# Designing a minibinder for a Listeria GIY-YIG protein

The target was a GIY-YIG nuclease family protein from Listeria, possibly just one domain of it.

Target sequence: MNKNNRKELIRAYKEKAPDAGVYRFISRESGKFLIDNTMDLKGIANKLAFGVKIGAGNMLPPEMAKEAKQYGIETIDFEILEKVDIKPEMTKADIKEENDLLLSLWLERENL

The site lay mostly along a helix, where the target's leucines L101, L102 and L105 sat among the acidic D94, E97, E98 and E108. Nearby were a loop carrying E89 and M90, and R6 on another helix. The 75-residue binder faced this surface with its third helix.

Starting binder: SEVDAAIEAALQEVKDKLGLTEEELEQMREVVFNGGDVAPFRGLPMEKRFDIYVELLQLLRLLRRLRREAAEAAQ

All structures and binding effects here were predicted by computer, not measured. Each variant was built from the best design so far and compared with it, and every change refers to a binder residue.

## L57D + R64W

The binder's L57 rested against the target's E98, while R64 formed a salt bridge with E98 and touched M90 and D94. With L57D + R64W, predicted binding fell sharply.

No reliable bound arrangement emerged. Putting a negative charge beside E98 while removing its positive partner probably suited this acidic patch poorly, though the two effects could not be separated.

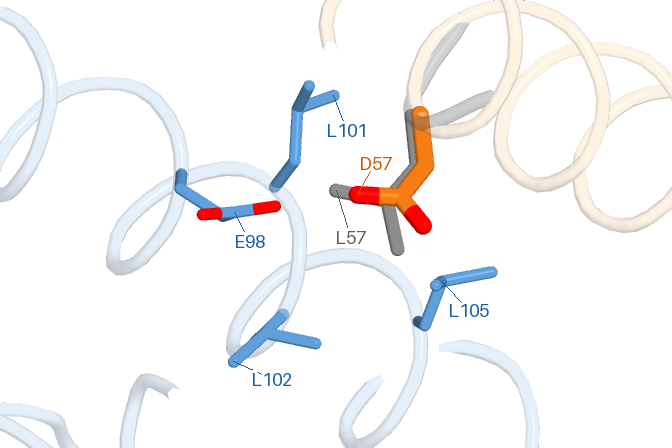
L57D overlaid on the earlier pose near the target's E98, L101, L102 and L105, with the old side chain gray, the new one orange and target residues blue. These views use one predicted model apiece and draw its polar contacts as dashes; a bond that most other predictions lack is treated as absent in the text.

## V38M + R68K

V38, in a binder loop, grazed the target's L101 and S104, and R68 made a salt bridge with E89. Once V38M + R68K was made, the modelled interaction stayed about as strong.

M38 settled against L101, while K68 only brushed E89. A small gain may have offset a small loss, or neither mattered much. The starting design stayed.

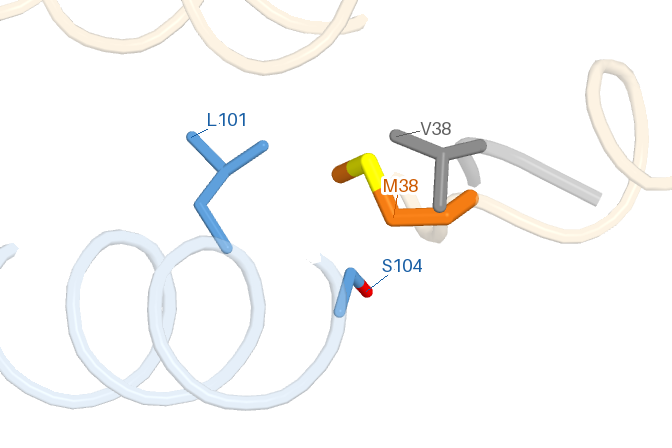
V38M beside the target's L101 and S104.

## V31R + L57Y

V31, on the binder's second helix, had a faint contact with the target's E97, and L57 lay against E98. The predicted verdict on V31R + L57Y was probably neutral.

The binder took up a different pose, however. Y57 now met S104, L105 and E108, and R31 found no lasting partner. The larger ring may have favored the move, but the pair offered no advantage and was dropped.

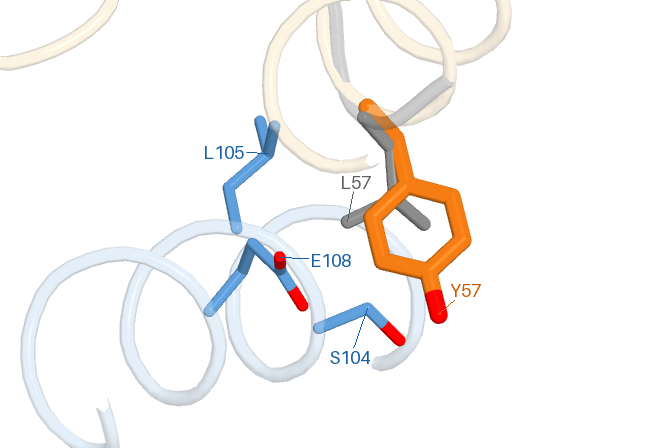
L57Y with the target's S104, L105 and E108, the old binder overlaid on the new pose.

## V38F + L60M

The binder's V38 skimmed the target's L101 and S104, and L60 leaned on E97. With V38F + L60M in place, the binder was predicted to underperform the starting design.

F38 reached D100 and L101, and M60 kept the E97 contact. These contacts did not explain the decline, although neither greasy side chain offered an acid a polar partner.

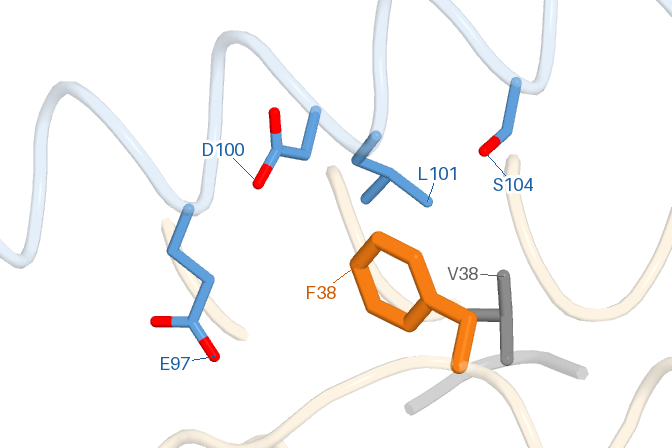
V38F among the target's E97, D100, L101 and S104.

## R49Y + L57H

The binder's R49 lay against the target's E108 and formed a salt bridge with it, while L57 touched E98. For R49Y + L57H, computed binding worsened greatly.

The binder could not be placed with confidence. Tyrosine cannot replace arginine's charge, and histidine is more polar than leucine, so either change could have been responsible.

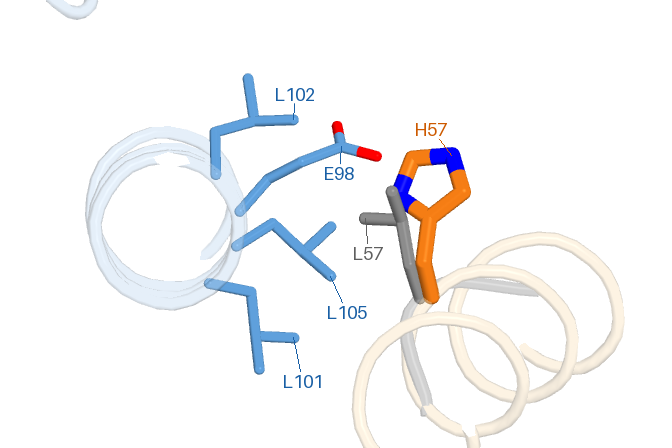
L57H overlaid on the earlier pose near the target's E98, L101, L102 and L105.

## M46Y + Y53V

The binder's M46 just reached the target's E108 and N111, whereas Y53 spread across S104, L105 and E108. The variant M46Y + Y53V diminished predicted binding.

Y46 rested on E108 and hydrogen-bonded to its backbone, V53 touched L101, S104 and L105, and R64 gained a salt bridge with E97. Perhaps these gains could not make up for the broad ring lost at 53, but neither change was tested alone.

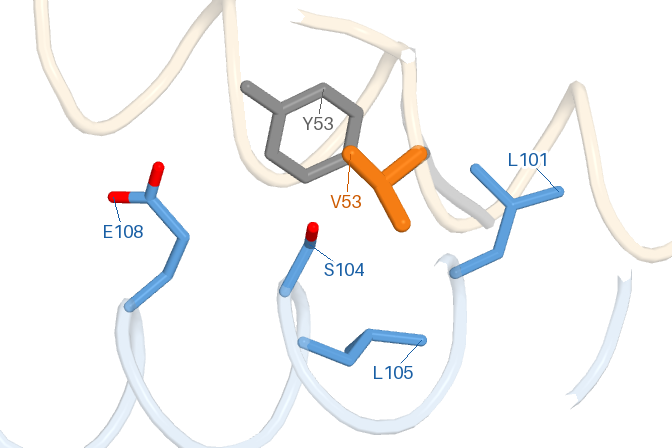
Y53V facing the target's L101, S104, L105 and E108.

## R49D + R68K

The binder's R49 and R68 formed salt bridges with the target's E108 and E89, respectively. Once R49D + R68K was made, the modelled interaction was severely undermined.

No dependable pose remained. R68K had been tolerated alongside V38M, so suspicion fell on R49D, which would turn attraction to E108 into repulsion.

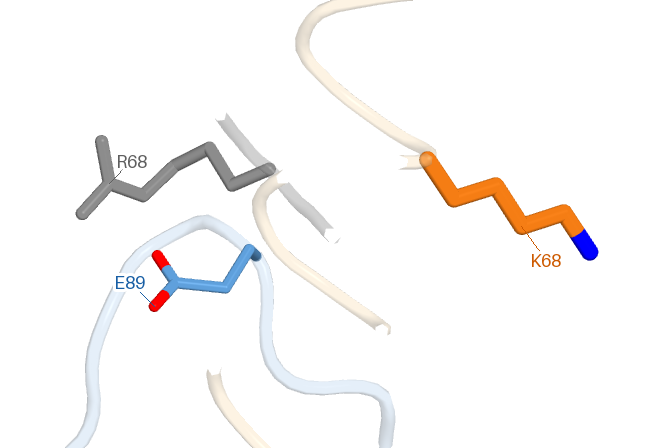
R68K overlaid on the earlier pose beside the target's E89.

## L56Q + R68V

The binder's L56 sat against the target's L101, and R68 paired with E89. By prediction, L56Q + R68V was probably a worse binder.

Q56 and V68 still touched the same partners, while V38 picked up D100 and M46 moved against N111. A polar amide is a poor match for leucine and valine cannot form a salt bridge, so either could plausibly account for the loss.

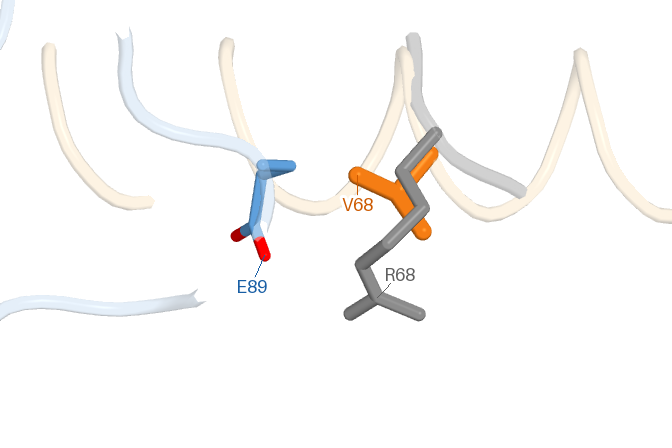
R68V next to the target's E89.

## L60K

The binder's L60 had been pressing a hydrocarbon side chain against the target's acidic E97. With L60K in place, the design was predicted to outbind the starting one.

K60 formed a salt bridge with E97, and the backbone of the binder's G36 gained a hydrogen bond to the same residue. Lysine probably helped by giving the acid an opposite charge, which neither leucine nor methionine could supply. This became the best design so far.

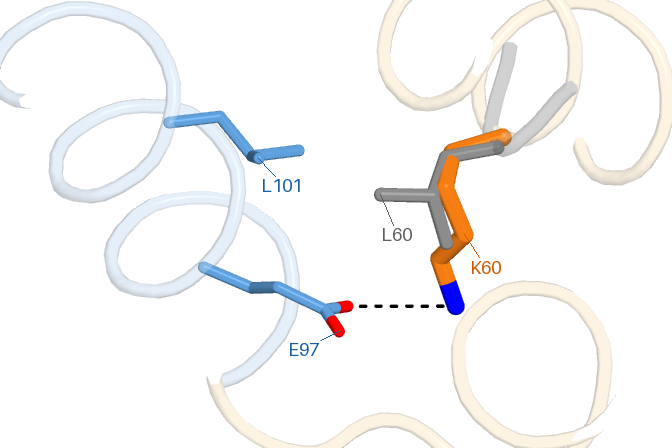
L60K with the target's E97 and L101.

## G35E

G35, in the binder's loop, made only glancing contact with the target's E97. When it became glutamate, computed binding worsened.

E35 pressed against E97, bringing like charges together. R49 sat closer against E108, but G36 lost its hydrogen bond. Repulsion was the likely cause, perhaps along with the loss of glycine's flexibility, and G35 was kept.

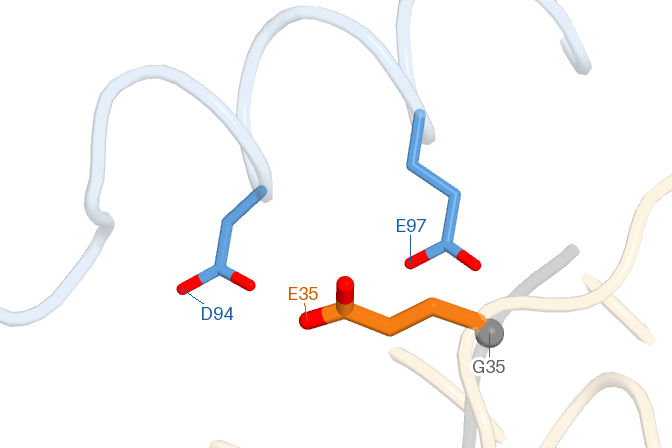
G35E near the target's D94 and E97.

## V54A

The binder's V54 scarcely reached the target's L105. Trimming it with V54A left predicted binding essentially unaffected.

A54 kept the same light touch, suggesting that valine's extra bulk contributed little. Again R49 nestled against E108 and the G36 hydrogen bond disappeared. The change was not carried forward.

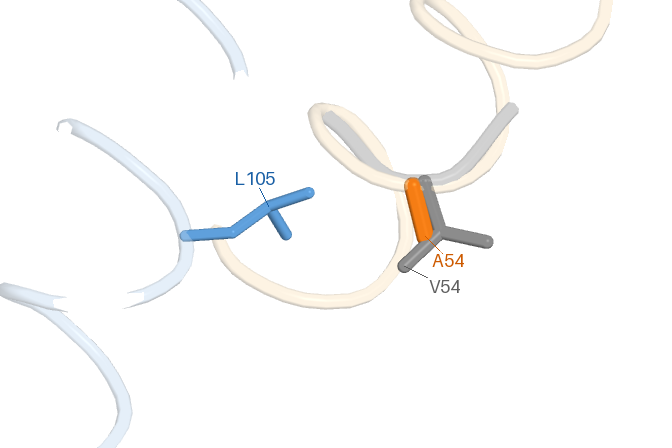
V54A beside the target's L105.

## M46S

The binder's M46 hovered at the edge of the target's E108 and N111. Once M46S was made, the modelled interaction was strengthened.

S46 hydrogen-bonded to E108, and a small hydroxyl probably suited this polar edge better than a loosely placed methionine. The shifts at R49 and G36 recurred, but having also accompanied G35E and V54A, they were unlikely to explain the gain. M46S joined L60K in the best design so far.

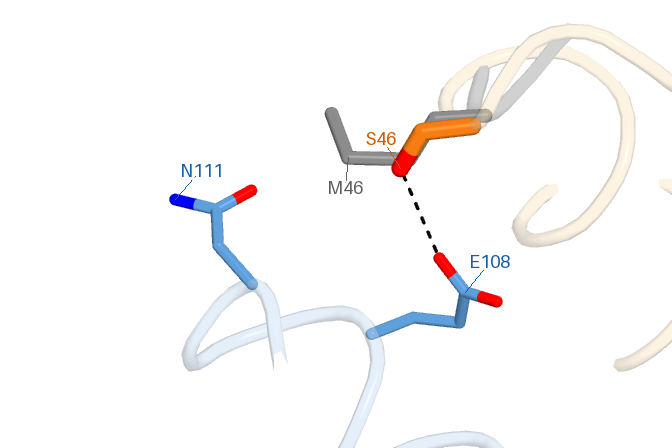
M46S with the target's E108 and N111.

## G36A

The binder's G36 now only brushed the target's E97. Adding a methyl group through G36A was, by prediction, a neutral change.

A36 made no persistent contact with the target. With the backbone hydrogen bond already gone, there was presumably little to lose, and glycine stayed.

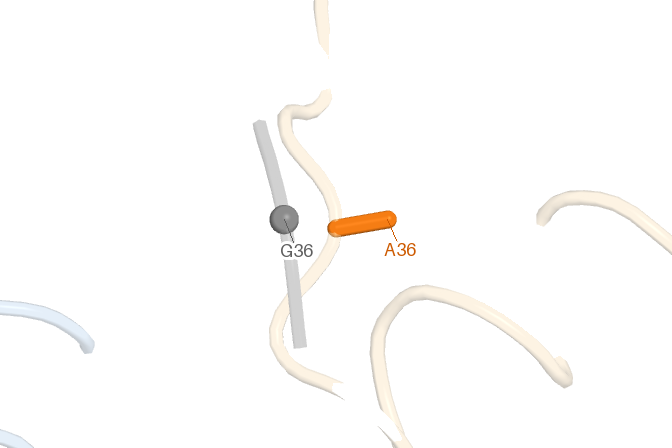
G36A, with no target residue close enough to draw.

## D37S

The binder's D37, next along the loop, had no regular partner on the target. With D37S in place, the design appeared in the model to match the best design so far.

S37 also stayed clear of the target. Removing a negative charge this far from the acidic surface seemed to accomplish little, and the change was set aside.

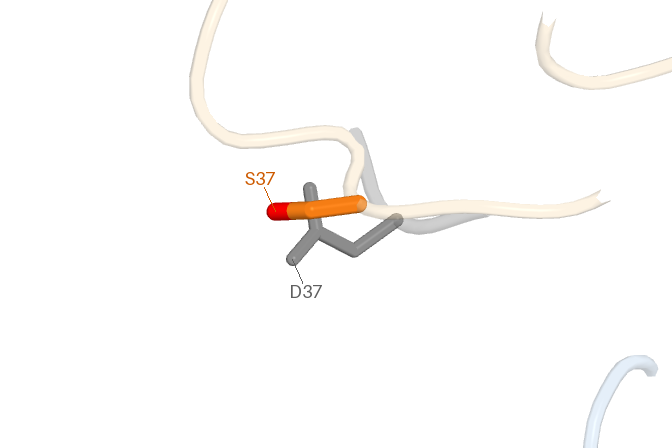
D37S, with no target residue near enough to show.

## R49N

The binder's R49 lay along the target's E108, held by a salt bridge. For R49N alone, computed binding dropped steeply.

The prediction no longer settled on a trustworthy pose. Asparagine is polar, but short and uncharged. Together with the tyrosine and aspartate variants, this suggested that the long, positive side chain at 49 anchored the interface, and it was retained.

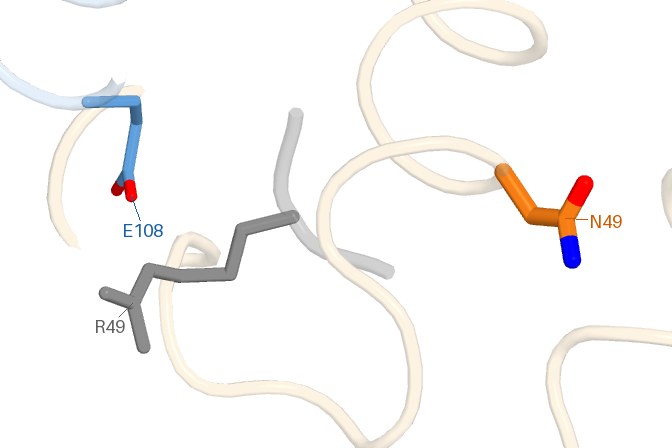
R49N overlaid on the earlier pose beside the target's E108.

## R68E

The binder's R68 formed a salt bridge with the target's E89, but also sat near the target's positive R6. Reversing its charge with R68E left predicted binding about the same.

E68 lost the bridge and lay close to the like-charged E89. With target charges of both signs nearby, arginine may have brought little net benefit. The swap was not adopted.

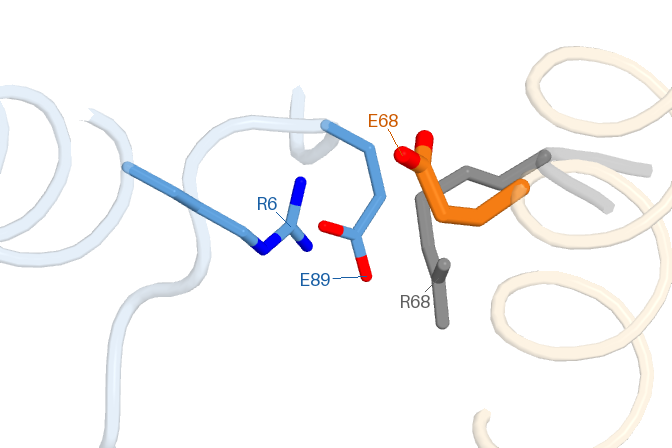
R68E near the target's R6 and E89.

## E22D

E22, on the binder's second helix, made no consistent contact with the target. Once E22D was made, the modelled interaction was preserved.

D22 stayed out of the interface too, although the binder's F50 gained a contact with E108. Little effect was to be expected from shortening a remote acid, and E22 remained.

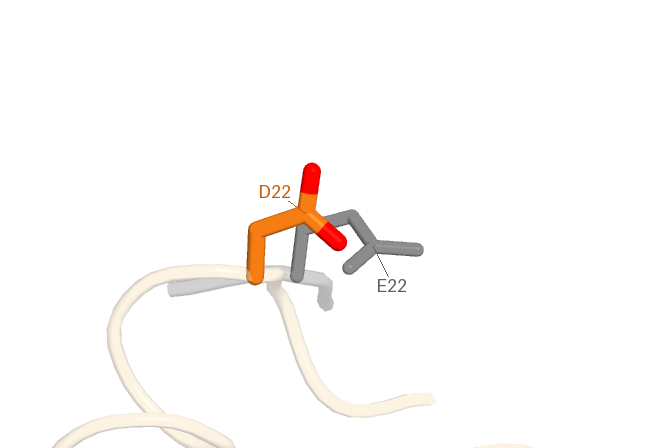
E22D, with no target residue within drawing range.

## V54S + R68Y

The binder's V54 lightly touched the target's L105, while R68 bridged to E89 near R6. The predictions marked V54S + R68Y as probably a better binder.

S54 still only grazed L105, and Y68 lay against E89. A neutral ring may have kept useful contact without repelling either R6 or E89, though valine at 68, in a different pairing, had brought no gain. Neither change was isolated, and both entered the best design so far.

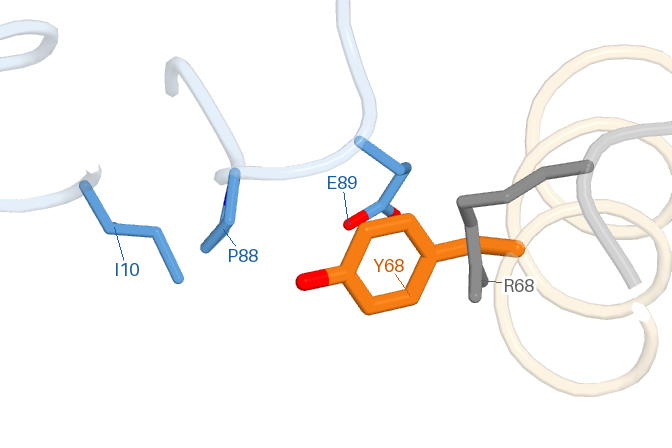
R68Y with the target's I10, P88 and E89.

## E72T

Near the binder's C-terminus, E72 rested against the target's R6 in a salt bridge. With E72T in place, predicted binding matched the best design so far.

T72 made no lasting target contact. Exposed salt bridges often add little because water competes for both charges, which may have been the case here. E72 was kept.

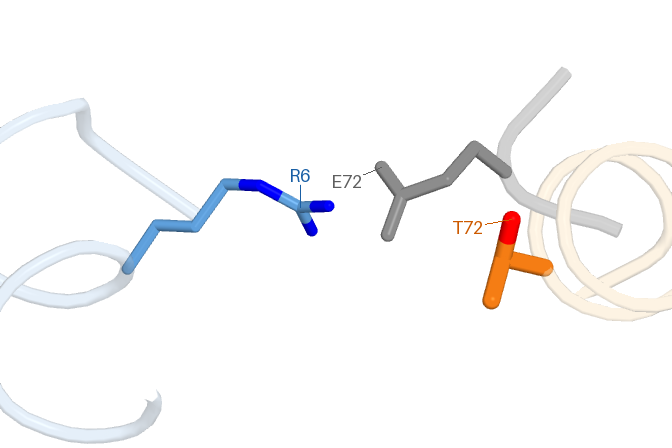
E72T beside the target's R6.

## The final design

The best design overall carried M46S + V54S + L60K + R68Y. It was predicted to bind far better than the start, with a confidently modelled interface.

Final binder: SEVDAAIEAALQEVKDKLGLTEEELEQMREVVFNGGDVAPFRGLPSEKRFDIYSELLQLKRLLRRLRYEAAEAAQ

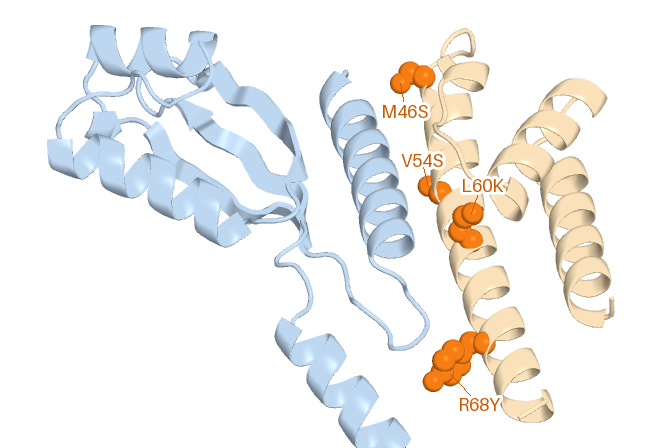
The final complex, with the target pale blue, the binder pale orange and the side chains that differ from the start shown as orange spheres.

## What this target wants

The predictions favored a helix with a nonpolar center and positive or hydrogen-bonding side chains facing the surrounding acids. The binder's F50, Y53, L56 and L57 covered the target's L101, L102 and L105. Keeping large hydrophobic or aromatic residues there looked safest, although Y53, L56 and L57 were changed only in pairs and F50 was never varied.

Among the polar contacts, the clearest need was arginine at binder position 49, opposite the target's E108. Single changes also supported a small hydrogen-bond donor at 46 for E108 and lysine at 60 for E97. The binder's R61 and R64 supplied salt bridges to E98, though neither was tested alone. Tyrosine at 68, against E89, was favored in combination with serine at 54.

The predictions argued against giving up R49, placing an acid beside the target's E97, and probably making the central leucines polar. Binder positions 22, 36, 37, 54 and 72 tolerated the single changes tried, and the salt bridges at 68 and 72 appeared dispensable.